# Two helices on 2-hydroxy-3-oxopropionate reductase: a round-by-round look at the interface

The target is bacterial 2-hydroxy-3-oxopropionate reductase, an enzyme that uses a nicotinamide cofactor. The binder is a 77-residue miniprotein with two long helices joined by an acidic loop. Structures here are models, and whether each change raised, lowered or preserved binding was also computed, not measured.

Target sequence: MTKAAFCGLGRMGVPMAARLLEAGHDVAVWNRTPERGASLVENGASQATSPAEAAAGAEVVITMLADPQALELVVFGEDGVAAGVRPGCAFVEMSTIGVDAVLSLAARLPDGVDMLDAPVLGSVPQATDGTLKIFVGGDETVLERCRPVLEAMGTPRHLGALGAGAAMKLVANSTLGVLMCGLAEALALADALGLEEAAVLDVLAESPIGATVKSKRTKVESGVYEPNFTLALAAKDLGLVTSAAEAAALELRLAPAAQAWLERAATSGLGDLDYSAVIADVRGRPASGGSPPT

Starting binder: NKELLQMLYRLLDIIDDMIDMAYDLREEAEKDSKEDGDGDEDVKDLSDIIKQLSRIFGKTMRMASRLRRMIKEEEKQ

Both binder helices lie on the target. Helix 1 carries much of the charge: R10 pairs with target E226, D13 and D16 with target R11 and R36, D20 with R36, and R26 with E35. Y9 rests on target P125, and Y23 hydrogen-bonds to R32. On helix 2, F57 and M61 cover a greasy patch around target V14, P15 and T128. S54 hydrogen-bonds to the backbone of E35, R55 pairs with E42, and R68 pairs with D129.

Each round mutates the template, meaning the best design so far.

## 1. R10L/S47E/S65K

In the starting design, R10 formed a salt bridge with target E226 and a hydrogen bond to S291. S47 sat at the edge of E35, and S65 made only slight contact with T128.

The predicted effect of R10L/S47E/S65K on binding was detrimental, so the template stayed as it was. The model gave no reliable placement for the variant, so its new contacts can't be read. One likely factor is that leucine has no charge to offer E226, though the three mutations weren't separated.

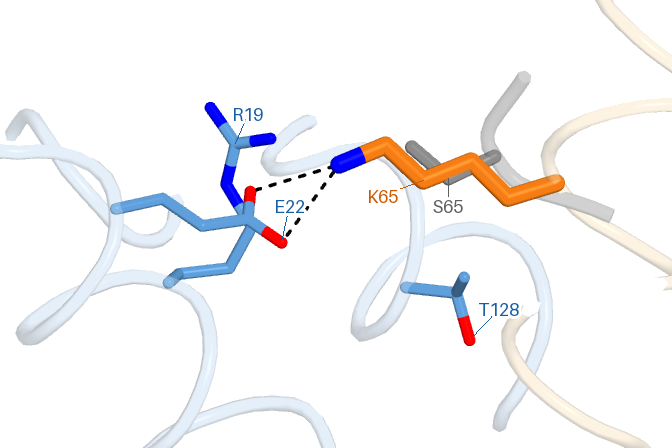
Close-up of S65K near target R19, E22 and T128, with the old side chain gray, the new one orange and the target's residues blue. These views use one predicted model apiece and draw its polar contacts as dashes; some don't hold up in repeat predictions, and the text doesn't count them.

## 2. D16H/S54R/M61L

D16 packed against target R11 and paired with R36. S54 hydrogen-bonded to the backbone of E35 and touched R36, while M61 lay across V14, P15 and T128.

Predicted affinity for the target after D16H/S54R/M61L: reduced. The template was kept. Again the modelled pose was too uncertain to show what replaced those contacts. S54R probably didn't help, since it brings a positive charge toward the already positive R36.

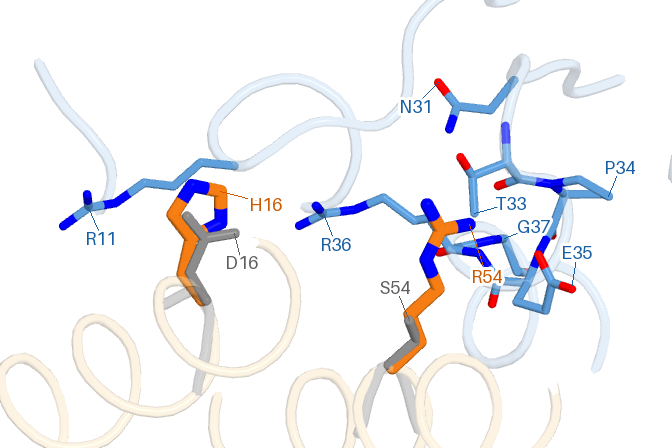
Close-up of S54R and D16H, the variant laid onto the earlier design's pose, with target R11, N31, T33, P34, E35, R36 and G37.

## 3. Y9L/K51P/S54L

Y9 packed on target P125, and K51 packed on E35. S54 had the same role as before, bonding to the backbone of E35 and resting on R36.

The Y9L/K51P/S54L change seems to hurt, according to the prediction, and the template didn't move. No trustworthy pose came out for this variant. The plainest suspect is K51P, because proline fits poorly in the middle of a helix, but the other two mutations may share the blame.

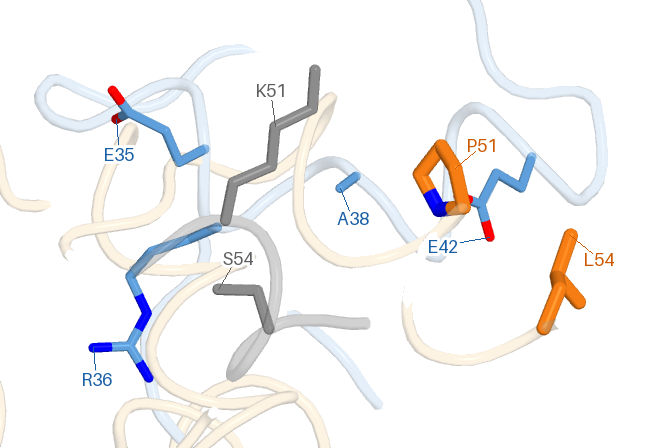
Close-up of S54L and K51P, the variant laid onto the earlier design's pose, with target E35, R36, A38 and E42.

## 4. R10E/I50M/K51V

This round returned to R10, the partner of target E226 and S291. It also changed I50 and K51, neighbors on helix 2 that both packed on E35.

Status of R10E/I50M/K51V: predicted affinity diminished versus the template, which was retained. The new contacts couldn't be resolved with confidence. R10E puts a negative charge where the model had a positive one facing E226, so repulsion is a reasonable inference. The round doesn't isolate it from I50M or K51V.

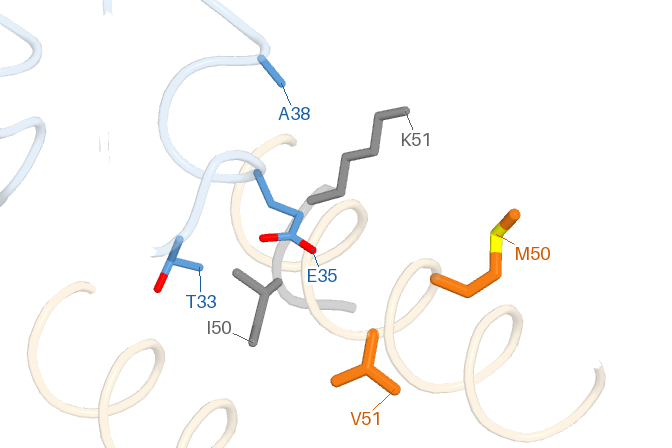
Close-up of I50M and K51V, the variant laid onto the earlier design's pose, with target T33, E35 and A38.

## 5. S54V/F57L

S54 still held the backbone of target E35 and touched R36. F57, one turn further along helix 2, packed on V14.

The effect of S54V/F57L on binding was predicted to be detrimental, and the template carried on unchanged. The variant's pose was unclear, so the contacts can't settle the cause. Valine's side chain can't hydrogen-bond, which probably cost the link to E35. Leucine also lacks phenylalanine's ring, and the two effects can't be told apart.

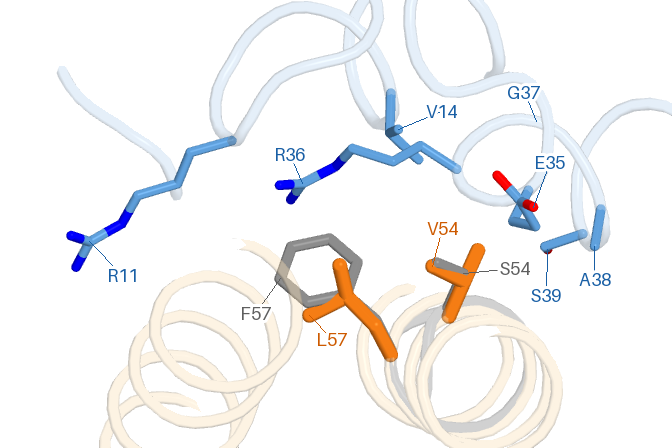
Close-up of S54V and F57L, the variant laid onto the earlier design's pose, with target R11, V14, E35, R36, G37, A38 and S39.

## 6. R55Q/S65W

R55 packed on target E42 and formed a salt bridge with it. S65 made only light contact with T128.

Predicted affinity for the target after R55Q/S65W: unchanged. With no gain, the template stayed. Q55 kept hold of E42 through a hydrogen bond and packing, and W65 settled on R19 and E22. Elsewhere, R10 lost its salt bridge with E226 and R62 its hydrogen bond to S39. Gains and losses may simply have offset each other.

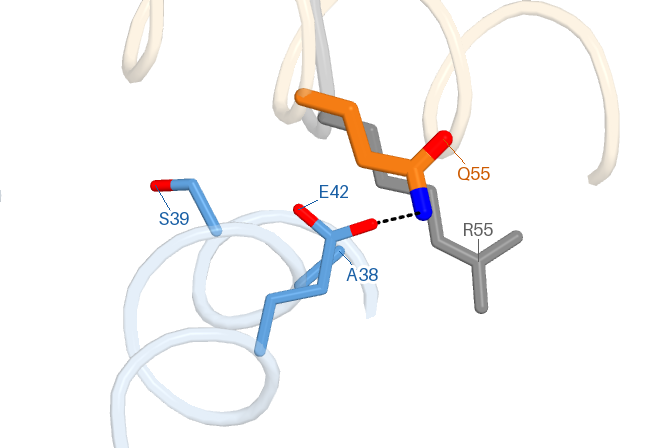
Close-up of R55Q beside target A38, S39 and E42.

## 7. Y23D/K51V

Y23, on helix 1, hydrogen-bonded to target R32. K51, on helix 2, packed on E35. K51V had appeared before, in different company.

The Y23D/K51V change seems to help, and by a large margin in the prediction. Both mutations went into the new template. D23 hydrogen-bonded to T33 and packed on it, while V51 still packed on E35. An acid probably suits this spot because target R32 and R36 make the surroundings positive. The pair was tested together, so V51 may also have contributed.

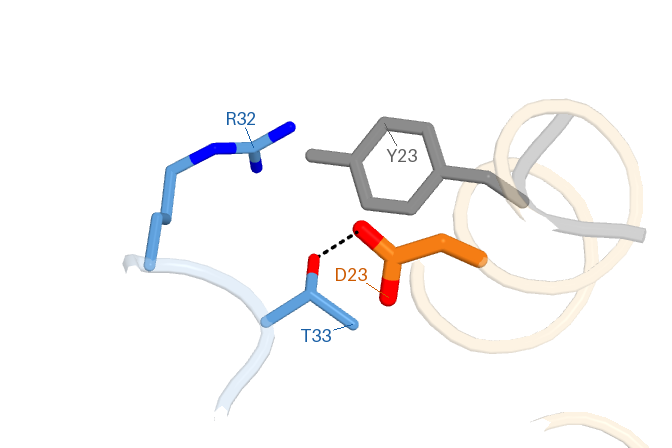
Close-up of Y23D beside target R32 and T33.

## 8. D17N/S65V

In the new template, D17 formed a salt bridge with target R11. S65 lay at the margin of T128 and D129.

Status of D17N/S65V: predicted affinity strongly diminished versus the template, so neither mutation was kept. The variant had no dependable pose. Asparagine is close to aspartate in size but carries no charge, so a weaker hold on R11 is a likely contributor. S65V can't be ruled out.

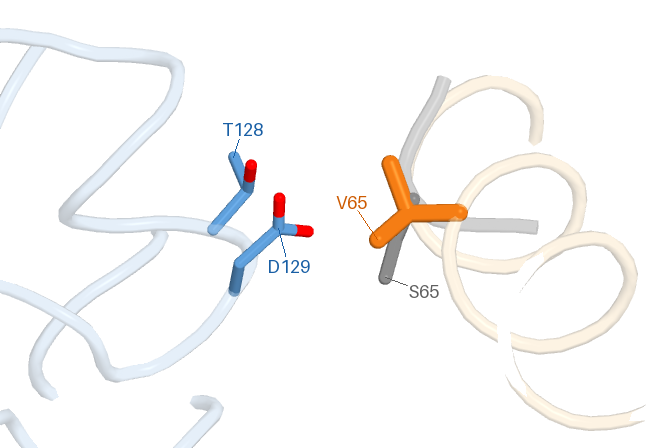
Close-up of S65V, the variant laid onto the earlier design's pose, with target T128 and D129.

## 9. D13Y/R62T

D13 was another acid paired with target R11. R62, on helix 2, only grazed S39 and N43.

The effect of D13Y/R62T on binding was predicted to be favorable, and both mutations joined the template. Y13 packed on R11 and V124, whereas T62 made no lasting contact. The tyrosine gave up a charge but added a broad aromatic surface, which probably suits nonpolar V124. D17 had already been modelled pairing with R11, so that arginine may not have needed D13.

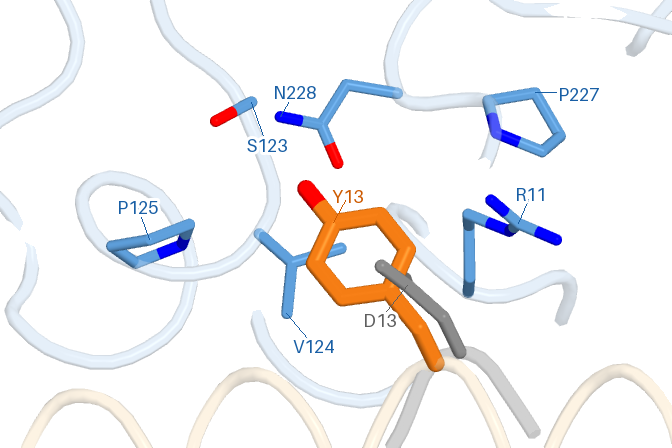
Close-up of D13Y with target R11, S123, V124, P125, P227 and N228.

## 10. Y13E/D23Y/S65V

Y13 packed on target R11 and V124, and D23 hydrogen-bonded to T33 and packed on it. S65 still had little contact. D23Y restores the residue of the starting design, and Y13E puts an acid back at position 13.

Predicted affinity for the target after Y13E/D23Y/S65V: greatly reduced. The template kept Y13, D23 and S65. Y23 actually gained contacts, with hydrogen bonds to T33 and to the backbone of T33 and R36, and V65 packed on T128. But E13 only brushed R11, and M61 lost V14. Losing the aromatic packing at 13 is a plausible cause; the contacts at 23 alone don't explain the drop.

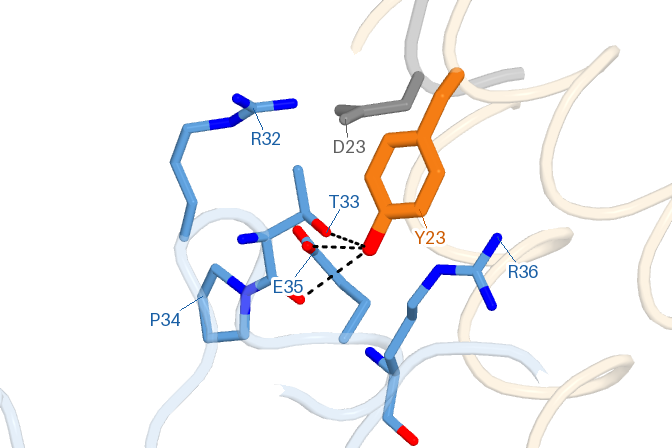
Close-up of D23Y with target R32, T33, P34, E35 and R36.

## 11. R10K/I50M

R10 paired with target E226, and I50 packed on E35.

The R10K/I50M change seems to do nothing to predicted binding, and the template stayed. K10 made only marginal contact with E226, while M50 packed on T33 and E35. E27 gained a salt bridge with R32 and S47 a hydrogen bond to E35, but D23 lost its packing on T33 and M61 its packing on A18. Lysine keeps the positive charge, which may be why the swap was tolerated.

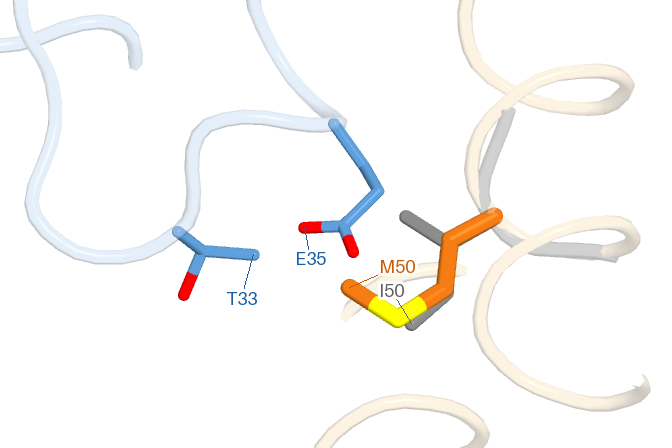
Close-up of I50M beside target T33 and E35.

## 12. R10H/R26Y

R10 was still the partner of target E226. R26, further along helix 1, formed a salt bridge with E35.

Status of R10H/R26Y: predicted affinity diminished versus the template, which carried on. H10 hardly reached E226, and Y26 found no stable partner. New contacts from E27 to R32, S47 to E35 and I50 to T33 didn't make up for it, and M61 lost A18. Tyrosine can't replace arginine's positive charge opposite E35, which is probably part of the cost.

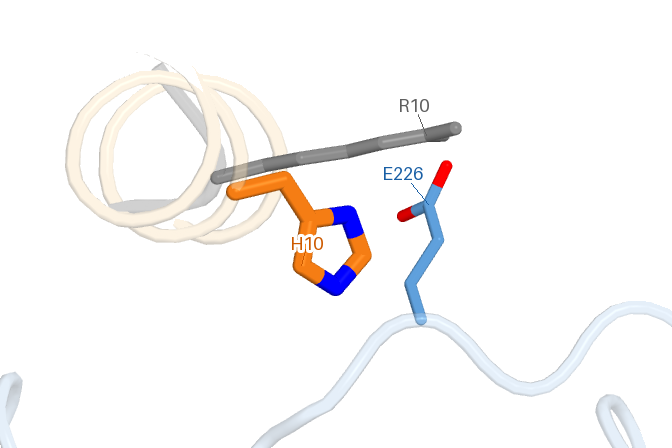
Close-up of R10H beside target E226.

## 13. L12M/D16N/R69K

L12 packed on target V124. D16 packed on R11 and paired with both R11 and R36. R69 sat near R19, a like charge.

The effect of L12M/D16N/R69K on binding was predicted to be neutral, so the template was unchanged. M12 packed on T128 instead, N16 kept only its packing on R11, and K69 paired with E22. D20 gained a salt bridge with R11, which may have covered for the charge lost at 16. Against that, Y13 lost its packing on R11 and V124, and M61 lost V14.

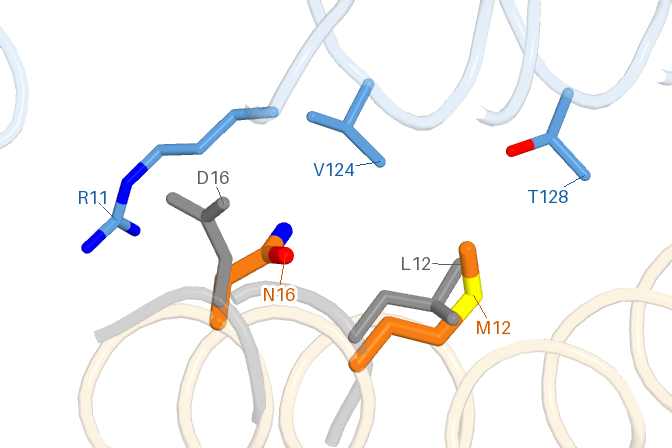
Close-up of D16N and L12M, the old binder laid onto the new pose, with target R11, V124 and T128.

## 14. M61G/S65D

M61 covered target V14, P15, A18 and T128. S65 was at the edge of T128 and D129.

Predicted affinity for the target after M61G/S65D: greatly reduced. The template kept M61 and S65. G61 barely met T128. D65 paired with R19 and packed on D129, but it also sat near E22, another negative charge. Y9 lost its hydrogen bond to D129, and F57 shifted from P15 toward R11. Glycine has no side chain to cover the greasy patch, which is the likeliest reason.

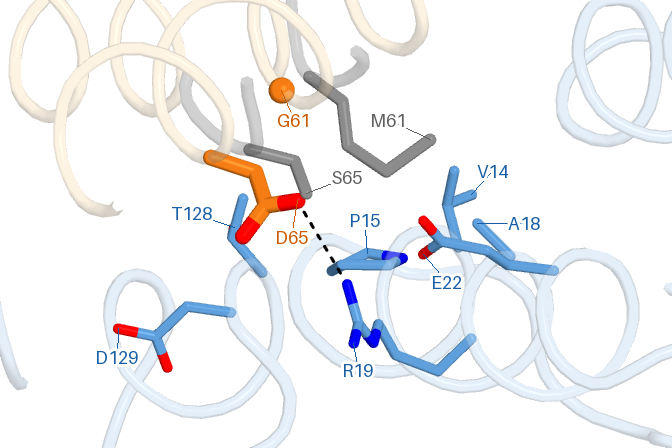
Close-up of M61G and S65D with target V14, P15, A18, R19, E22, T128 and D129.

## 15. Y13F/R26V/R69K

Y13 packed on target R11 and V124, R26 paired with E35, and R69 sat near R19.

The Y13F/R26V/R69K change seems to hurt badly in the prediction, and the template remained in place. F13 kept R11 but not V124, and V26 had no steady contact. K69 paired with E22, while S47 and I50 picked up contacts with E35 and T33. Valine can't form a salt bridge with E35, a probable part of the loss. How much Y13F added is unclear.

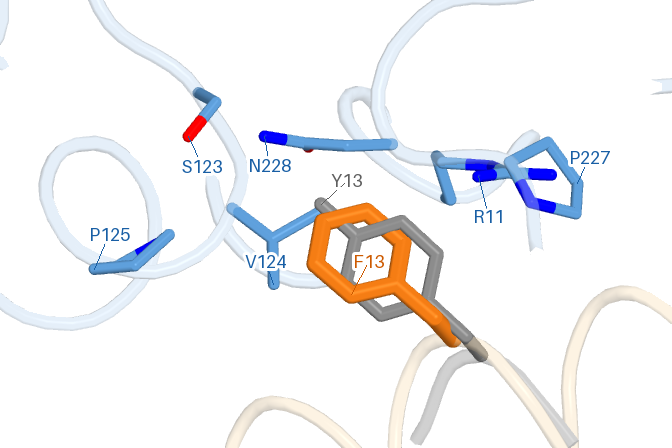
Close-up of Y13F with target R11, S123, V124, P125, P227 and N228.

## 16. D16A/S65R/R68Y

D16 packed on target R11 and paired with R11 and R36. S65 made faint contact with T128 and D129, and R68 packed on D129 and paired with it.

Status of D16A/S65R/R68Y: predicted affinity improved over the template, so all three mutations were carried forward. R65 paired with E22 and hydrogen-bonded to the backbone of D129, despite lying near R19. Y68 packed on D129 and T131, and A16 still packed on R11, with D20 now pairing with that arginine. The positive charge of R65 probably suits the acidic pair E22 and D129, though the round doesn't isolate it.

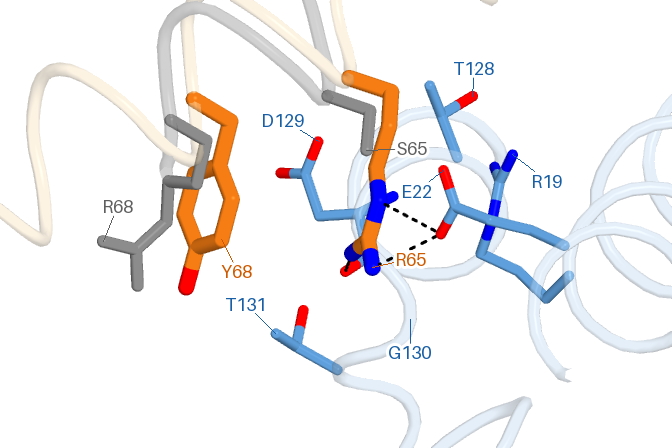
Close-up of S65R and R68Y with target R19, E22, T128, D129, G130 and T131.

## The final design

The template after round 16 is the best design overall, with predicted binding far better than the start. It differs by D13Y, D16A, Y23D, K51V, R62T, S65R and R68Y.

Final binder: NKELLQMLYRLLYIIADMIDMADDLREEAEKDSKEDGDGDEDVKDLSDIIVQLSRIFGKTMTMARRLYRMIKEEEKQ

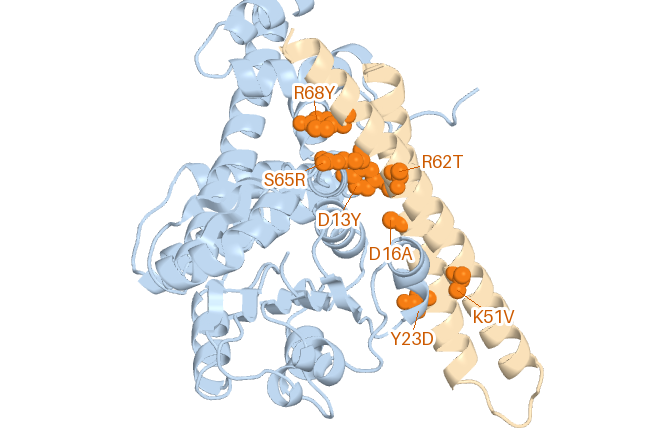
The whole final complex, target pale blue and binder pale orange, with the side chains that differ from the start shown as orange spheres.

## What this target wants from a binder

The predictions favor acids on helix 1 facing target R11, R32 and R36. D17, D20 and D23 fill that role, while position 16 tolerated asparagine and accepted alanine. Not every acid has to stay.

Near target V124 and P125, they favor aromatic residues: Y9 and especially Y13. Returning an acid to 13 went with a large predicted loss, and phenylalanine there also lost, each time alongside other mutations.

Positive charge fits opposite the target's acids. R10 faces E226, where lysine was tolerated in its round, and R26 faces E35. At E42, R55 can apparently give way to glutamine. R65 and R69 suit E22, but lysine at 65 lost in other company, so charge alone may not be enough.

On helix 2, keep S54 small and polar beside E35 and R36; arginine, leucine and valine all came with losses. Keep F57 and M61 over V14, P15, A18 and T128, since every round that changed either was predicted worse.

Avoid acids facing E226, proline inside helix 2, and glycine over the greasy patch. Most of these lessons come from combined mutations, so single changes would be the best way to test them.